# Mutating a nanobody against ribosomal protein uL24

The target, large ribosomal subunit protein uL24: MGKTRIKKGDLVQVITRVRGRRNADGTKTSDLGKQGKVLEVIAETDRVLVEGVNRIKRHTKARPGVEGGIVEREAPIHISNVQLVDPETKKPTRVGIRTEQVERDGRTKTNRIRVAKRSGKDI

The starting nanobody (numbered sequentially, not by an antibody scheme): EVQLVESGGGLVQPGRSLTLSCAASGFTFLLYNMGWYRQAPGKQRELVAAILSSVPKYADSVKGRFTISRDNAKNSIYLQMNSLRPEDTALYYCAAVGFFTGKEYWGQGTQVTVSS

Binding was never measured; every structure and outcome here is a computed prediction.

## 1. F100Y

The first step added a hydroxyl to F100, in the binder's CDR3, whose ring lay against target I56, R73, E74 and A75. The variant came out behind the starting design in the prediction. It could not be placed reliably on the target, perhaps because this partly nonpolar patch offered the hydroxyl no partner.

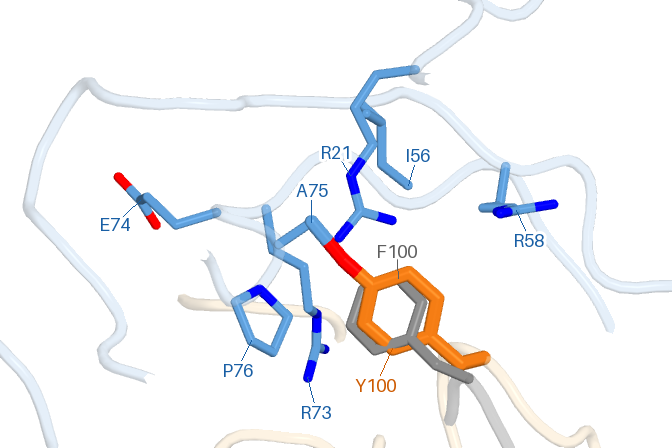
F100Y, with the old side chain in gray, the new one in orange, and target residues including I56, R73, E74 and A75 in blue. Only one of the repeated predictions is pictured each time, with dashes for its possible hydrogen bonds; a bond that most other predictions lack is treated as absent in the text.

## 2. L31R and L52Q

In CDR1, L31 rested on target L49 and P76, while L52 in CDR2 only grazed target V71 and R73. Together the mutations were expected to reduce affinity, and no dependable complex emerged. Arginine probably suited the nonpolar site of L31 poorly, although neither mutation was tested alone.

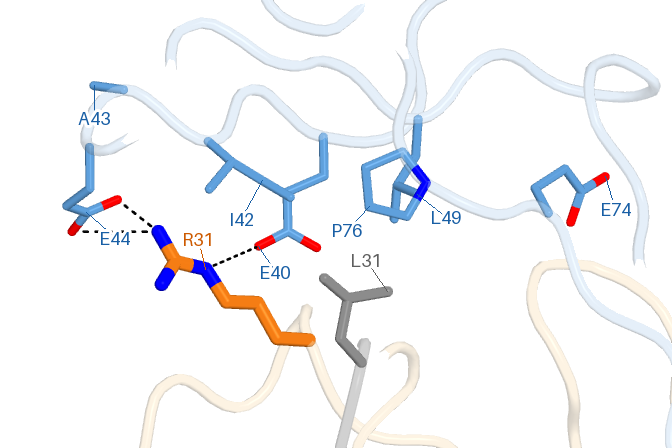
L31R near target I42, L49 and P76.

## 3. S54E

S54, in CDR2, had no consistent contact with the target. With glutamate there, the design came out ahead in the prediction and became the current lead. E54 found no steady partner either, though binder T28 gained contact with target E40. Attraction to nearby target R73 was plausible, but the contacts did not establish a cause.

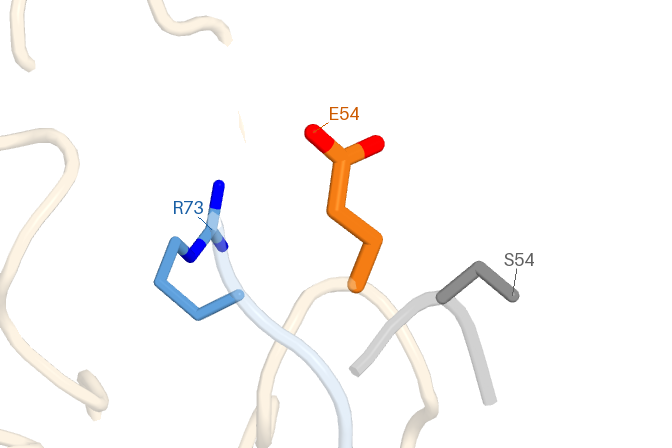
S54E beside target R73.

## 4. K57N and F100D

Framework residue K57 touched target V66, and binder F100 covered target I56, R73 and A75. Replacing both was expected to give a much weaker binder than the current lead. The binding geometry became uncertain. Trading a large ring for a small, charged group was a likely cost, though K57N may have contributed.

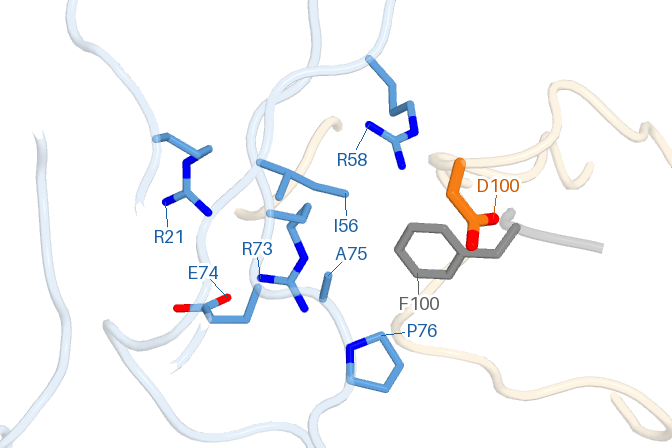
F100D among target residues including I56, R73 and A75.

## 5. V55I and G98N

Neither V55 in CDR2 nor G98 in CDR3 steadily engaged the target. Mutating both left predicted affinity essentially unchanged, and the pair was not kept. The new residues also lacked steady contacts, which probably explained the indifference.

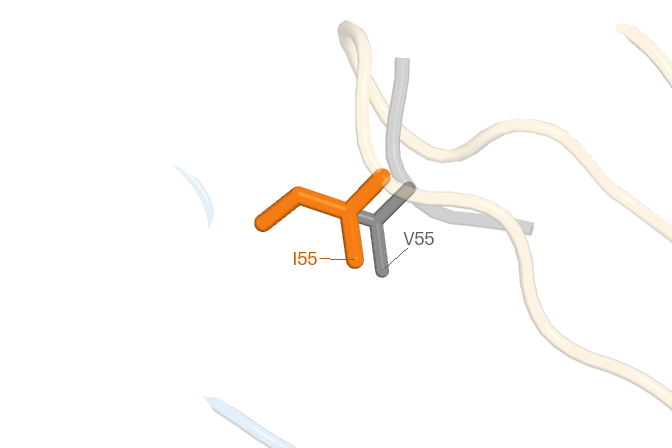
V55I, with no target residue near enough to be drawn.

## 6. S53F

S53, in CDR2, sat against target V71 and hydrogen-bonded to the backbone of target E72. Phenylalanine was expected to reduce affinity sharply. No trustworthy arrangement of the chains resulted. The ring could not replace serine's hydroxyl in a hydrogen bond, and it was probably too bulky so close to the target strand.

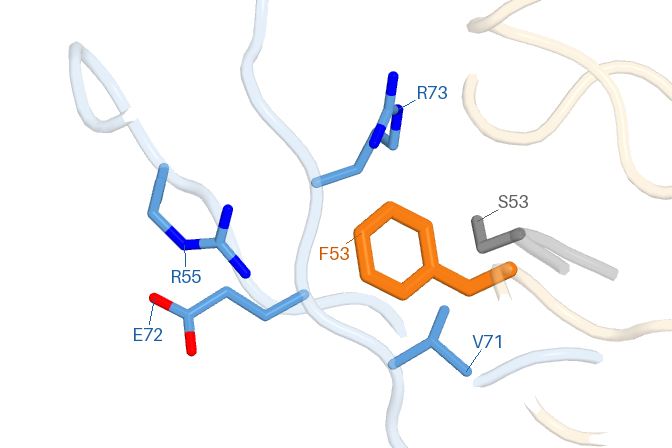
S53F alongside target V71, E72 and R73.

## 7. S53F and E54A

This step again replaced binder S53, the partner of target V71 and E72, and also trimmed binder E54, which had no steady partner. The variant came out far behind in the prediction, with its placement unresolved. Shrinking the neighbor apparently could not compensate for the phenylalanine.

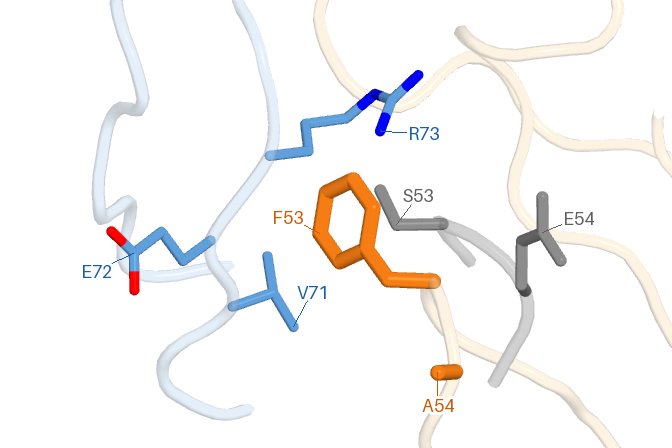
S53F and E54A with target V71, E72 and R73.

## 8. L30R and F100Y

In CDR1, L30 lay on target L39 and L49 while its backbone hydrogen-bonded to target R73. Binder F100 met target I56, R73 and A75. The double mutant was expected to be a far weaker binder and had no well-defined docking position. Both mutations brought polar groups to hydrophobic contacts, so either could have been costly.

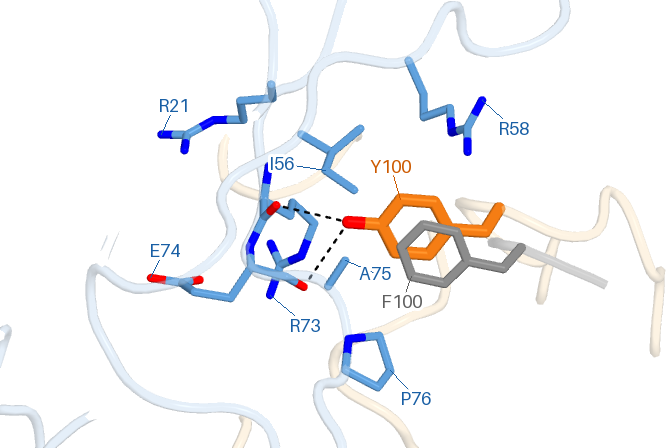
F100Y near target I56, R73 and A75.

## 9. L30D

Here binder L30, which leaned on target L39 and L49, was changed alone. Aspartate came out far behind the current lead in the prediction, and the complex could not be modelled with confidence. A short, charged side chain was presumably a poor substitute against leucines, where it would shed water with little in return.

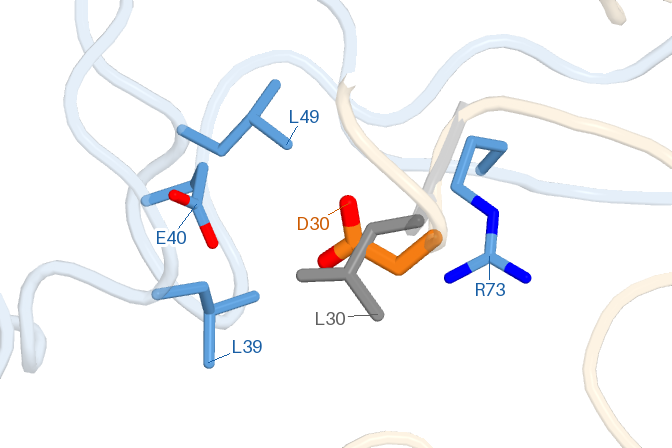
L30D, laid onto the earlier design's pose, with target L39, E40, L49 and R73.

## 10. K57R and Y58E

Binder K57 contacted target V66, and its neighbor Y58 just brushed target G65. The paired mutations were expected to enhance affinity and joined S54E in the current lead.

R57 kept the V66 contact and added a hydrogen bond to the backbone of target E67, while E58 only skimmed target G65 and V66. Elsewhere, binder L47 gained contact with target R63, binder L52 settled on target V71, and binder S53 hydrogen-bonded to target R73. Arginine's reach and hydrogen-bond donors may have suited this target loop, but the credit could not be divided between the mutations.

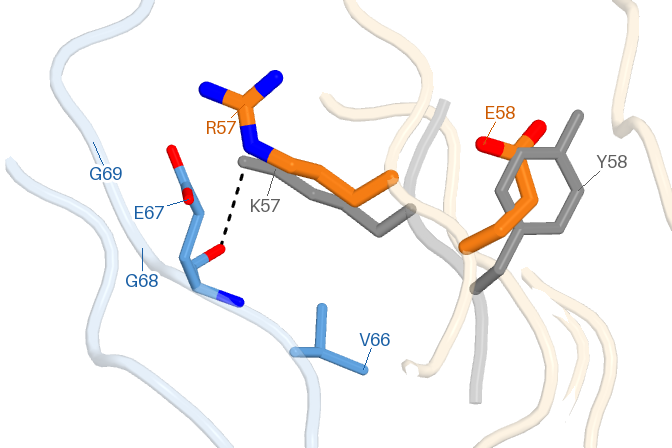
K57R and Y58E by target V66, E67, G68 and G69.

## 11. S53D and R57H

Binder S53 hydrogen-bonded to target R73 and the E72 backbone, while binder R57 engaged target V66 and the E67 backbone. A large reduction in affinity was expected from replacing them.

D53 formed a salt bridge with target R73, and H57 touched target G65 and V66, hydrogen-bonding to the G65 backbone. However, binder T28, L47 and L52 lost their respective contacts with target E40, R63 and T60. The new local interactions seemed to come at the expense of the wider fit.

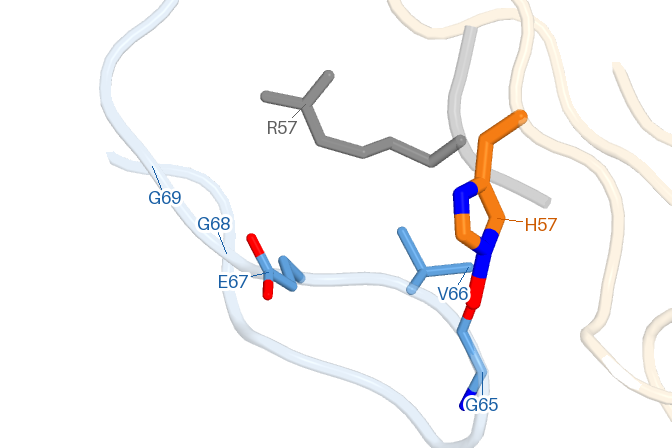
R57H beside target G65, V66 and E67.

## 12. L30R and F100Y

This pair was tried on the updated lead, where L30 touched target L39, E40 and L49, and F100 touched target I56, R73, E74 and A75. It came out far behind in the prediction and yielded no reliable complex. The changes at binder positions 57 and 58 evidently did not offset it.

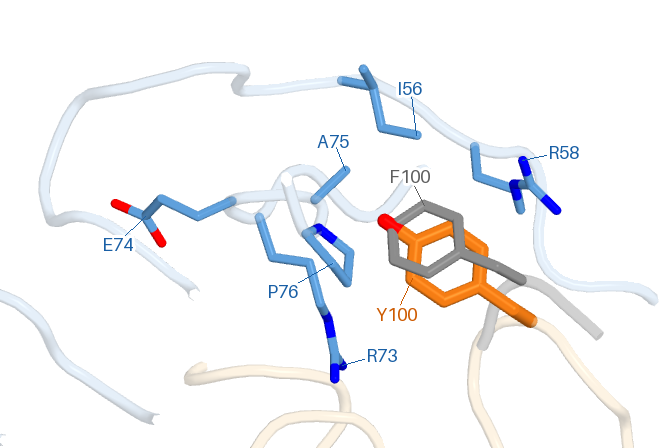
F100Y with target I56, R73, E74 and A75.

## 13. L52D

In CDR2, L52 rested on target T60 and V71. The aspartate variant was expected to be a stronger binder and became the current lead.

D52 preserved both contacts and formed a salt bridge with target R63. Binder S53 regained contact with target V71 but lost its hydrogen bond to target R73. Binder R57 hydrogen-bonded to the backbone of target G68 and came close to the like charge of R63. The acid probably helped by pairing with R63, and it may also have eased repulsion between the arginines.

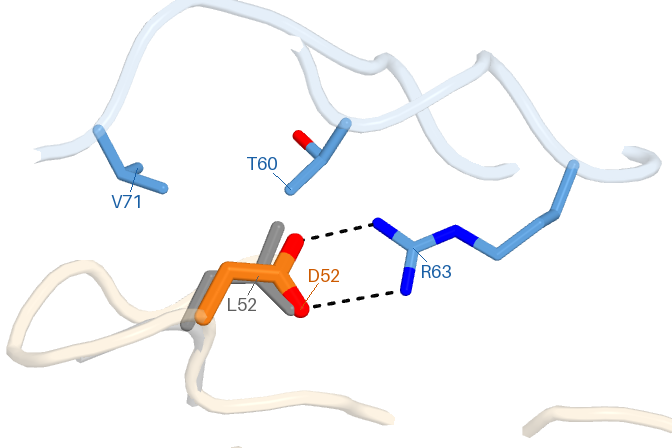
L52D with target T60, R63 and V71.

## 14. F100Y

Binder F100, still against target I56, R73, E74 and A75, was changed to tyrosine on its own. This was expected to reduce affinity greatly, and the binding mode was left uncertain. As in step 1, the site appeared intolerant of a hydroxyl at the ring's tip.

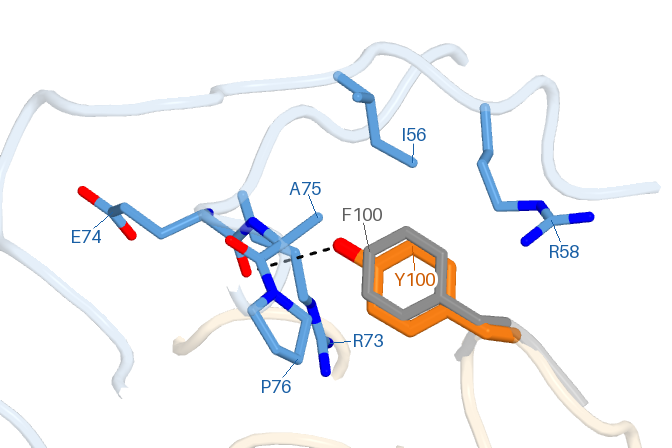
F100Y amid target I56, R58, R73 and A75.

## 15. L31Q

Glutamine replaced L31, the CDR1 residue lying on target L49 and P76. The prediction put this variant far behind the current lead, with no dependable placement. Because glutamine is close to leucine in size, its polarity was the likelier problem, consistent with the arginine variant in step 2.

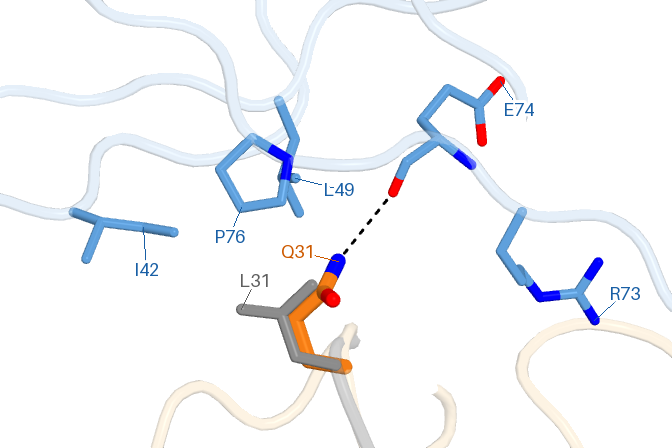
L31Q near target I42, L49 and P76.

## 16. L30R and F100Y

The pair was next made in the lead carrying D52. Binder L30 contacted target L39, E40 and L49, and binder F100 contacted target I56, R73, E74 and A75. The result was expected to be a much weaker binder.

This time the contacts could be read. R30 retained those of leucine, including the backbone hydrogen bond to target R73, whereas Y100 lay only on target R58 and A75. Binder E54 lost a salt bridge to R73 that was present in the lead, and binder F99 lost contact with target E72. Together with step 14, this suggested that tyrosine was enough to explain the setback, leaving the effect of L30R unknown.

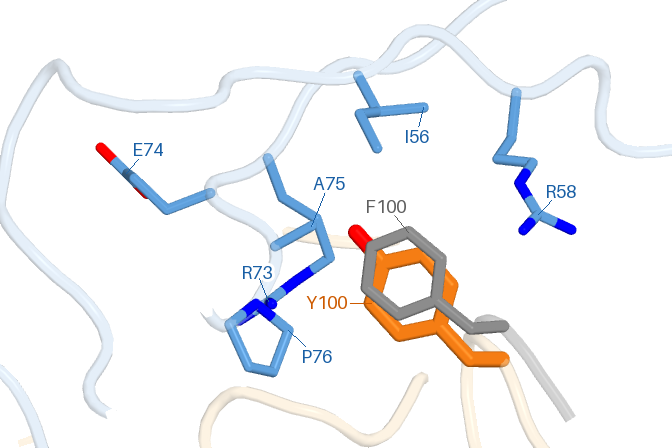
F100Y shown with target I56, R58, R73 and A75.

## 17. F100I

Isoleucine replaced the binder ring that covered target I56, R73, E74 and A75. The variant came out far behind in the prediction.

I100 made only glancing contact with target I56, A75 and P76. Binder D52 and R57 gained hydrogen bonds, but D52 lost its salt bridge to target R63, and binder S53 let go of target V71 and E72. Hydrophobicity alone seemed insufficient without phenylalanine's reach and flat shape.

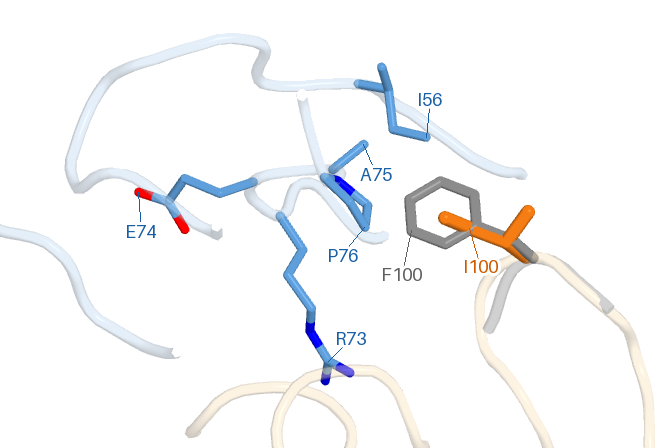
F100I near target I56, A75 and P76.

## 18. N33W

N33, in CDR1, had no lasting contact with the target. Tryptophan there was expected to reduce affinity substantially. W33 reached target V66, but the nanobody shifted. Binder L47 exchanged target R63 for G65, while binder T28 and D52 lost target E40 and T60, respectively. The bulky ring probably made its contact by displacing the rest of the interface.

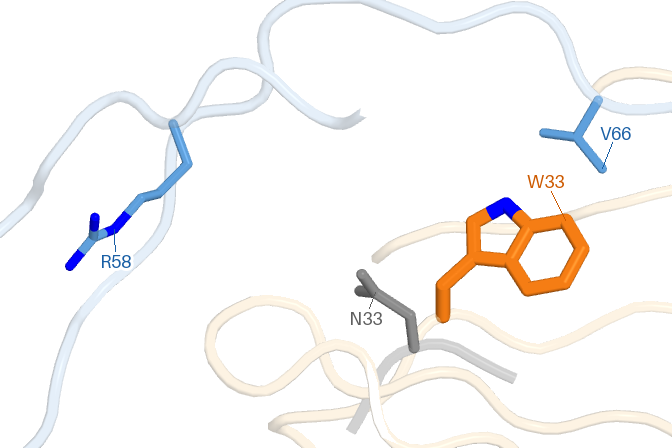
N33W with target R58 and V66.

## What this target wants from a binder

The best design overall came from step 13. It carried S54E, K57R, Y58E and L52D, and came out far ahead of the start in the prediction.

Its sequence: EVQLVESGGGLVQPGRSLTLSCAASGFTFLLYNMGWYRQAPGKQRELVAAIDSEVPREADSVKGRFTISRDNAKNSIYLQMNSLRPEDTALYYCAAVGFFTGKEYWGQGTQVTVSS

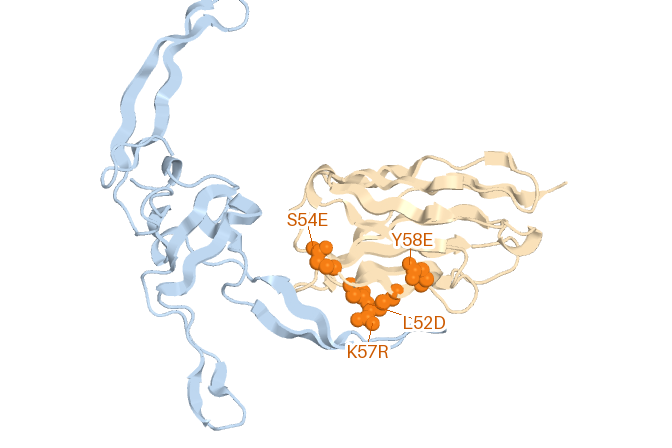
The final complex, with the target in pale blue, the binder in pale orange, and side chains that differ from the start as orange spheres.

The predictions favored hydrophobic side chains over the target's strands: leucine at binder position 30 against target L39 and L49, leucine at 31 against target L49 and nearby P76, and phenylalanine at 100 against target I56 and R73 through A75. Binder T28 and F99 added packing but were never varied.

In and around CDR2, they favored polar residues: aspartate at 52 facing target R63, a small serine at 53 bonding to the target backbone, and glutamate at 54, which ultimately paired with target R73. Arginine at 57, favored together with glutamate at 58, engaged the target's loop backbone.

They disfavored aspartate at binder position 30, glutamine at 31, bulky rings at 33 or 53, and even tyrosine or isoleucine at 100. A new salt bridge or packing contact was not enough when the surrounding interface lost its fit.